Target, a Nudix hydrolase domain-containing protein: MRSNLRVAAYAVCVRDGQLLLARSPAPDGTPEWVLPGGGMEHGEDPYDTVRREVAEETGYRIEVTGLLGVDSLRRTLPRRFGRTVDHHAVRLVYEARVTGGELRHEVGGSTDLAAWQDLTDVPGLTRVALIDTALRLWRERPVTGRFPNPGTPPLPPQMNAE

Starting design, a 64-residue minibinder: MTYKEKIIRTKKDIARFLKYYRAFKAAGEDSPEITKFFKDEIKESKKILKETIKAYKKNPDGTA

Folding the sequences together gives this model.
Amino acid sequence: MRSNLRVAAYAVCVRDGQLLLARSPAPDGTPEWVLPGGGMEHGEDPYDTVRREVAEETGYRIEVTGLLGVDSLRRTLPRRFGRTVDHHAVRLVYEARVTGGELRHEVGGSTDLAAWQDLTDVPGLTRVALIDTALRLWRERPVTGRFPNPGTPPLPPQMNAE
Amino acid sequence: MTYKEKIIRTKKDIARFLKYYRAFKAAGEDSPEITKFFKDEIKESKKILKETIKAYKKNPDGTA
Repeated sequence: MRSNLRVAAYAVCVRDGQLLLARSPAPDGTPEWVLPGGGMEHGEDPYDTVRREVAEETGYRIEVTGLLGVDSLRRTLPRRFGRTVDHHAVRLVYEARVTGGELRHEVGGSTDLAAWQDLTDVPGLTRVALIDTALRLWRERPVTGRFPNPGTPPLPPQMNAE
Repeated sequence: MTYKEKIIRTKKDIARFLKYYRAFKAAGEDSPEITKFFKDEIKESKKILKETIKAYKKNPDGTA
């Protein structure tokens, strides 16, 4: 079984009771909302990662104003032909403020829309779970930058076919 | 593996990736990284499917 480790950086930008979000198609084509951000490239500092990804996805320039937390996700995921990978993502969640640019959607990338969403509307959005973790970090600001999590869930039963 | 067997297996992989993604989503355990992982696996599987169908048409008895 192969393993990979990835680092990603995301921004929580809250302005006038609204959260900056991007939208991306799920693997089945369903639109879902995500935090602006993405994977760190080799040689890149995560601080620069989050600024680059927000600019690409939303059109905005940002100033990072704090580190809200570091979250980790580890899953055994299926690959083609019965293989598996031990996937491990470390996600840095920054707090940031928009300092320039103008809102626009990404062309030719992983997202297709960017918008300010009222915080009160977020529970009704089709969204990735990281948004909820990030908002909790933003509200509660735990000193350690994390919440205790349950252990890694077991794989779905079909993962054992090989 | 024959090209025909690879076509069948690759189609099953695409269906399996969608099923696994939906299970993670329903459990509240999806993430942008898991979404990207499955999108990339599906994209590569579709590429492999197209290439294998071409190979099958040229040599139906071939193996990969």

All structures and binding effects described here are computed predictions, not measurements.

## Mutant 1: D13S

Provided D13S is present, the binder's hold on the target is predicted to loosen. D13, in the binder's first helix, lies against target R80 and hydrogen-bonds to the backbone of target F81. Serine trades these contacts for a hydrogen bond to target E162, and binder K6 loses touch with F81. Aspartate's charge and reach probably suit this arginine-bearing loop better, so the starting design remains the current lead.

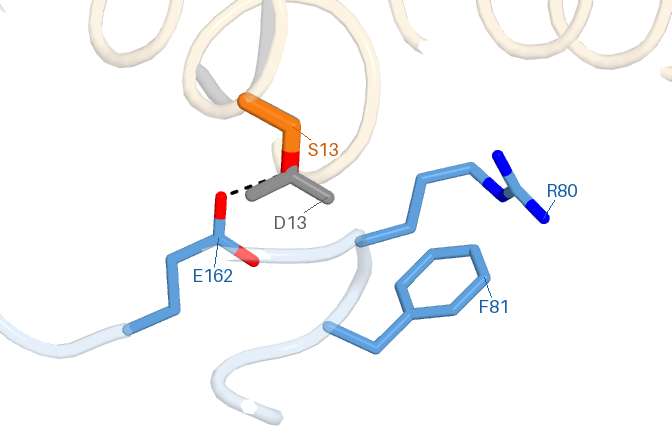
D13S is shown with R80, F81 and E162, with the old side chain gray, the new one orange and target residues blue. Each close-up shows one of several predicted models, with close polar atoms joined by dashes; the discussion ignores those that don't recur across predictions.

## Mutant 2: R9Y/P32A

What R9Y/P32A does, basically, is leave predicted binding about as it was. Tyrosine keeps the first helix's contact with target F81 and adds a hydrogen bond to the target's G82 backbone. In the second helix, alanine still meets target Y10 but gives up proline's contacts with V128 and L130. A gain may offset a loss, or both may matter little. Neither mutation is kept.

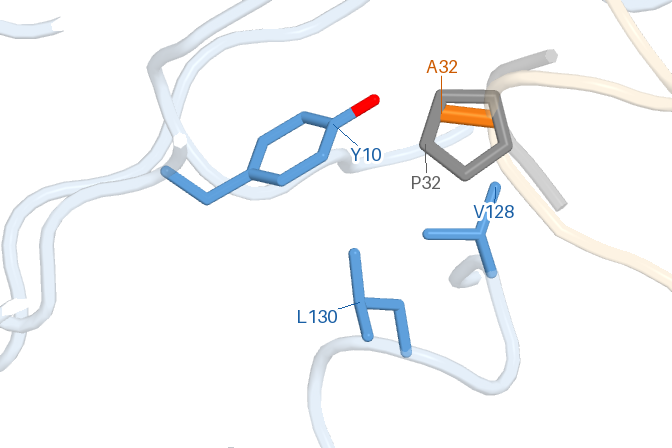
P32A is shown with target Y10, V128 and L130.

## Mutant 3: D30N

In the event of D30N, affinity for the target will probably increase. D30, in the loop between the binder's helices, puts a negative charge near target E32. Neutral asparagine hydrogen-bonds to E32 and the target's R127 backbone, while its own backbone bonds to that of target A129. Binder K25 loses its links to E32 and R127, but replacing repulsion with hydrogen bonds apparently outweighs this. The mutant becomes the current lead.

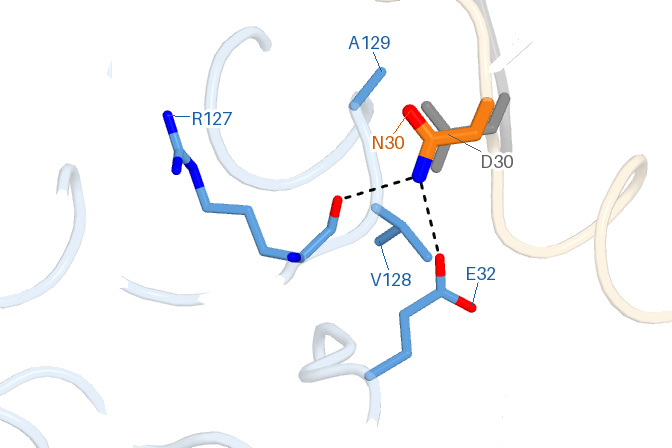
D30N is shown with target E32, R127, V128 and A129.

## Mutant 4: D13E

With D13E present, the modelled hold on the target loosens sharply. Glutamate keeps the charge and the contact with target R80, but loses the hydrogen bond to the F81 backbone. Binder K6 also leaves F81, and binder N30 loses its bond to target E32. Serine missed the F81 bond too, suggesting that aspartate's exact geometry matters. D13 stays.

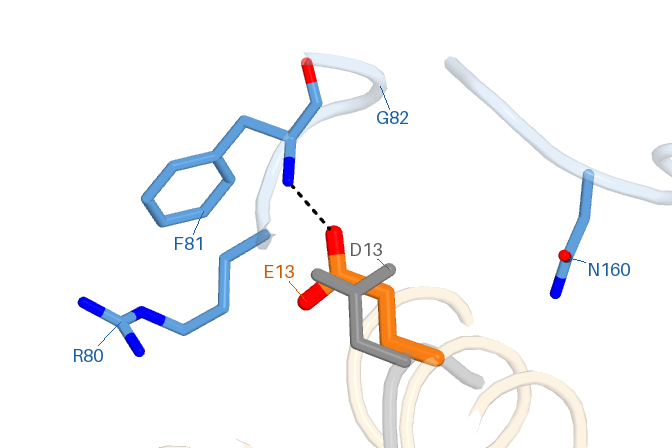
D13E is shown with target R80, F81, G82 and N160.

## Mutant 5: F37H

What F37H does is boost predicted binding. In the second helix, phenylalanine rests against target L77, P78 and V85. Histidine keeps only L77 as a packing partner but hydrogen-bonds to the P78 backbone, and binder E41 settles against target R80. A ring that can also satisfy a backbone polar group seems to suit this site. The current lead now carries D30N/F37H.

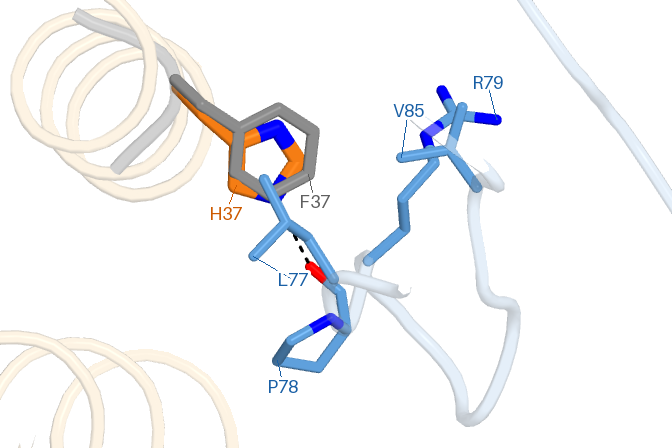
F37H is shown with target L77, P78, R79 and V85.

## Mutant 6: F17K

In the event of F17K, affinity is expected to fall steeply. F17, in the first helix, spans target P78, R79 and R80, whereas lysine reaches only R79. Binder K6 and I48 also lose contact with target F81. Placing a positive charge beside the target's arginines is a likely cause, and the mutation is dropped.

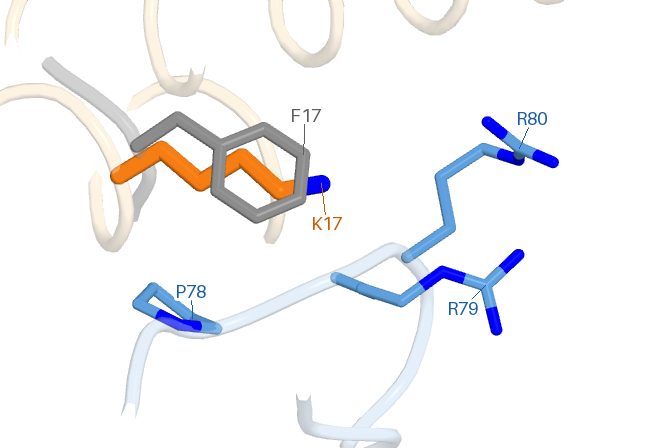
F17K is shown with target P78, R79 and R80.

## Mutant 7: Y20F

Provided Y20F is present, the binder's predicted grip stays much the same. Y20, in the first helix, touches target P78 and P156. Phenylalanine keeps P78 and exchanges P156 for Q158 and M159, near the target's C-terminus. The hydroxyl appears dispensable, but removing it brings no advantage, so the current lead stands.

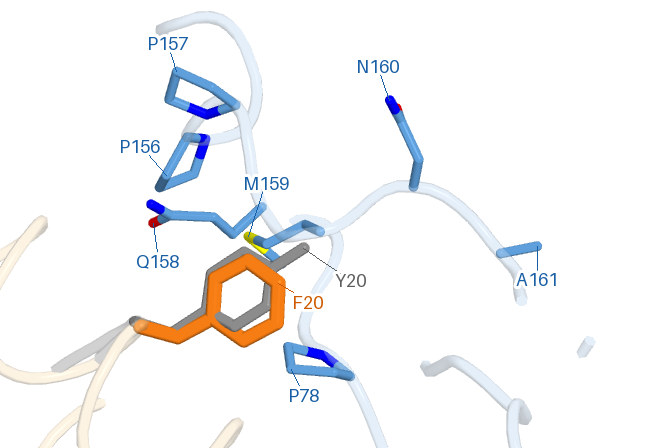
Y20F is shown with target P78 and P156 through A161.

## Mutant 8: Y20I

Y20I basically leaves computed binding as it was. Isoleucine only grazes target P78 and loses P156, while binder F38 picks up target L77. Even the aromatic ring seems optional here. The mutation is not adopted.

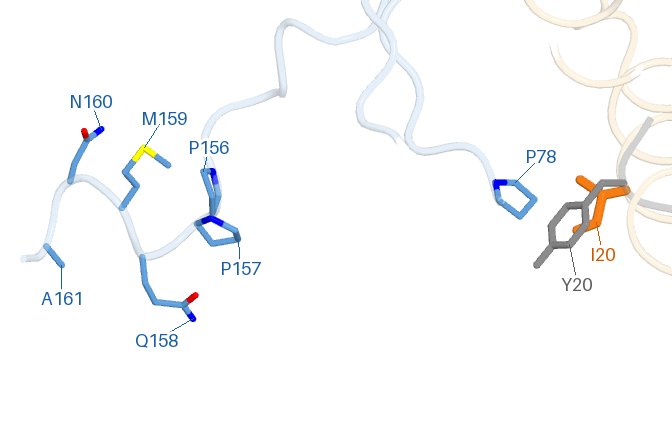
Y20I is shown with target P78 and P156 through A161.

## Mutant 9: R16K/Y20M

In the event of R16K/Y20M, affinity will probably stay put. Binder R16, in the first helix, only brushes target N160 and E162, while lysine rests against E162. Methionine meets target P78, Q158 and M159, as phenylalanine did. Rearranging contacts with the target's tail seems to achieve little, and neither mutation is kept.

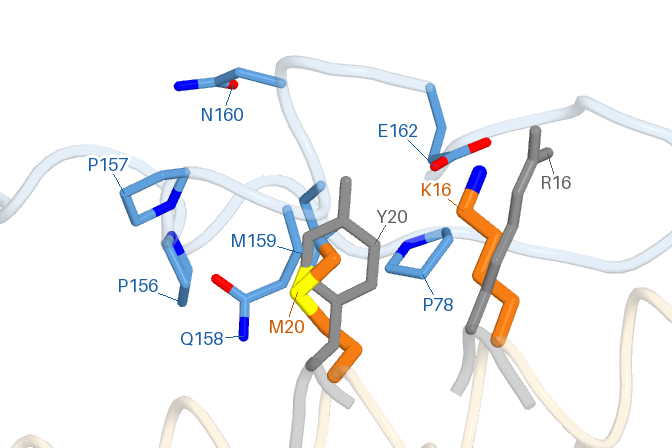
R16K and Y20M are shown with target P78, P156 through N160, and E162.

## Mutant 10: Y21R

Provided Y21R is present, the hold on the target is predicted to weaken greatly. Y21, in the first helix, lies against target A26 and P27 and hydrogen-bonds to target E32. Arginine could in principle pair with that glutamate, yet it makes no such bond and scarcely reaches A26 or P27. Binder T35 loses P27 and E32 as well. Flexible arginine seems a poor substitute for a flat ring against this loop, so Y21 stays.

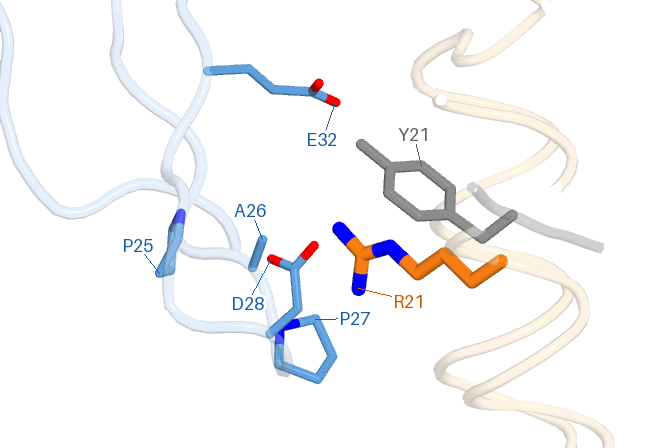
Y21R is shown with target P25 through D28 and E32.

## Mutant 11: R16Y/L18M

What R16Y/L18M does, in the prediction, is leave binding roughly unchanged. Tyrosine replaces arginine's faint contacts by lying against target P78 and Q158. Methionine, also in the first helix, meets target P27 and D28 just as leucine does. Added contact does not guarantee a better design, and the current lead is retained.

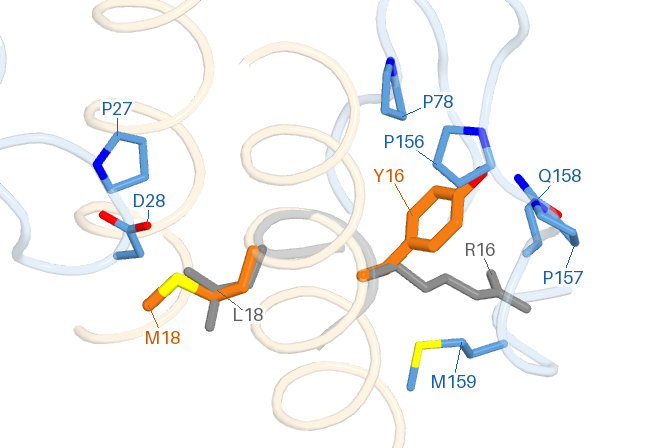
R16Y and L18M are shown with target P27, D28, P78 and P156 through M159.

## Mutant 12: K19Q

In the event of K19Q, affinity is expected to hold steady. The first helix's K19 hardly reaches target N160, and glutamine finds no lasting partner. This position probably contributes little, and the mutation is set aside.

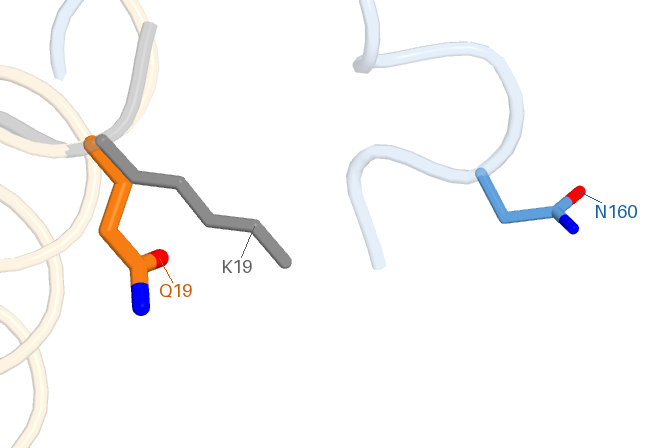
K19Q is shown with target N160.

## Mutant 13: Y20E

With Y20E present, the binder's modelled grip loosens. Glutamate keeps target P78 but loses P156. Binder A23 and E29 also part from target P156 and P153, respectively, and binder N30 loses its bond to target E32. Since nonpolar replacements were tolerated, a negative charge among these prolines is a plausible culprit. The current lead is unchanged.

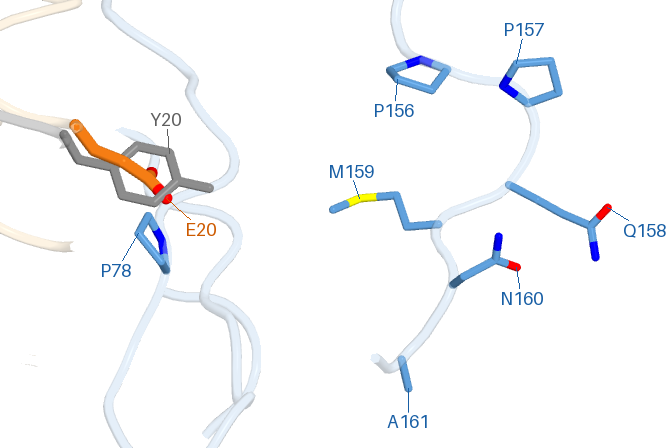
Y20E is shown with target P78 and P156 through A161.

## Mutant 14: A23L/I34A

A23L/I34A basically leaves predicted binding where it was. In the first helix, leucine makes less contact with target P156 than alanine does, despite its size. In the second, trimming I34 gives up target L73 for a glancing touch of L77. The contacts do not explain why these losses are tolerated. Neither mutation is carried forward.

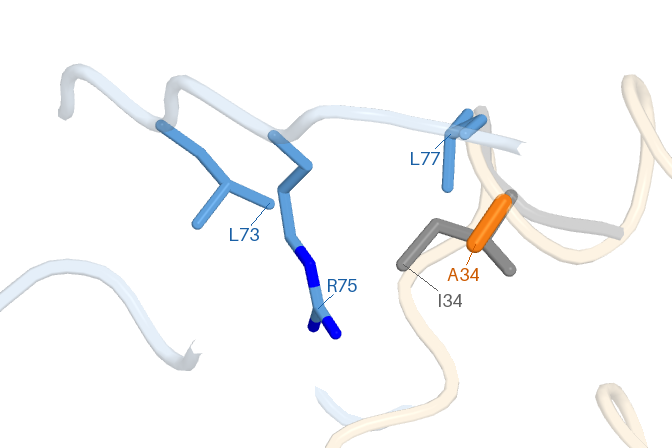
I34A is shown with target L73, R75 and L77.

## Mutant 15: F17D

In the event of F17D, affinity will probably remain about the same. Aspartate gives up the ring's contacts with target R79 and R80 and only skims P78. However, binder R16 now meets P78 and hydrogen-bonds to the R79 backbone. That compensation, and a charge complementary to the arginines, may explain why aspartate is tolerated where lysine was not. F17 stays in the current lead.

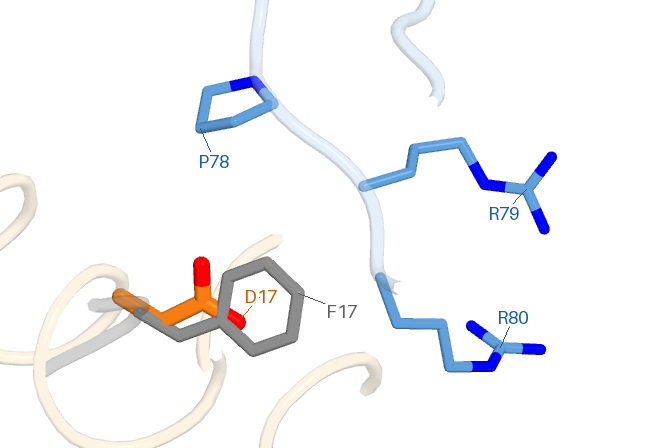
F17D is shown with target P78, R79 and R80.

## Mutant 16: Y21F/N30D

Provided Y21F/N30D is present, the hold on the target is predicted to slacken. Phenylalanine preserves the contacts with target A26 and P27 but cannot hydrogen-bond to target E32. Aspartate forfeits N30's hydrogen bonds and restores the like charge beside E32, although binder K25 regains its salt bridge there. Undoing D30N could account for the decline, so the worth of Y21's hydroxyl remains uncertain. Both mutations are discarded.

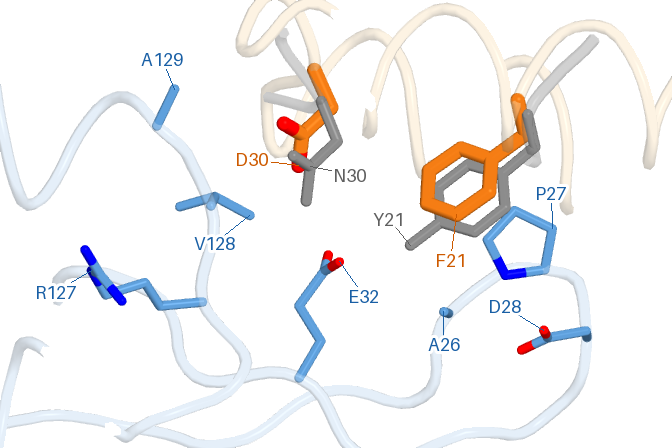
Y21F and N30D are shown with target A26 through D28, E32 and R127 through A129.

## Mutant 17: Y20V/T35V

What Y20V/T35V does is boost predicted binding. V20 makes only faint contact with target P78 and none with P156. In the second helix, V35 keeps threonine's contact with target P27 but loses its hydrogen bond to E32. Binder F38 gains target L77, and binder I42 gains P27. Better nonpolar packing along the second helix may be responsible, though neither mutation is tested alone. Both join the current lead.

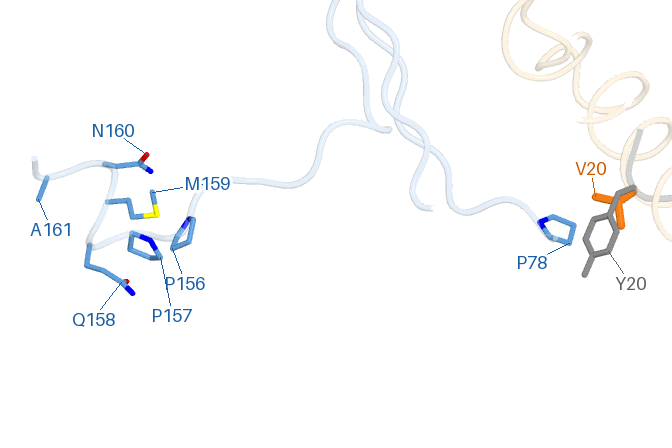
Y20V is shown with target P78 and P156 through A161.

## What the target wants

The best design carries Y20V/D30N/T35V/F37H. It is predicted to bind far better than the starting design, with a confidently modelled interface.

Final sequence: MTYKEKIIRTKKDIARFLKVYRAFKAAGENSPEIVKHFKDEIKESKKILKETIKAYKKNPDGTA

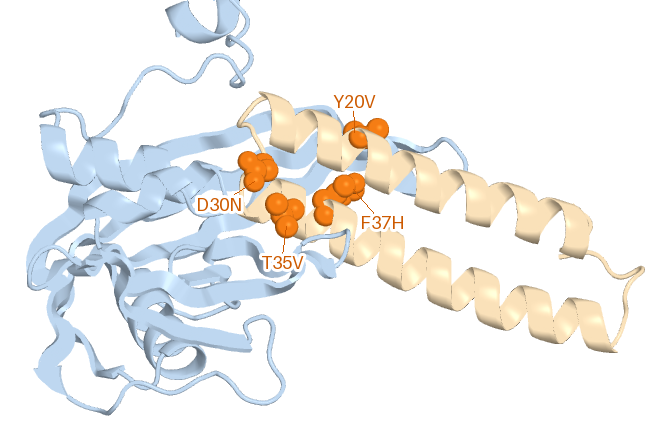
The final complex is shown with the target pale blue, the binder pale orange and the mutated side chains as orange spheres.

Along the target's L77 to F81 stretch, the predictions favor aspartate at binder position 13 and histidine at 37, each hydrogen-bonding to target backbone. Binder E41 forms salt bridges with R79 and R80, and binder position 17 accepts phenylalanine or aspartate.

Around target A26 and P27, they favor a ring at binder position 21, with tyrosine the best supported. Binder L18, V35, F38 and I42 add nonpolar contact with P27. Beside target E32, neutral, hydrogen-bonding asparagine is preferred at binder position 30, while position 20 tolerates nonpolar side chains of varied size. Binder E33, bonded to target Y10 and R91, and binder K39, bonded to target S24 and P25, also contribute, though their importance is untested.

The predictions argue against serine or glutamate at binder position 13, lysine at 17, arginine at 21, and negative charge at 20 or 30.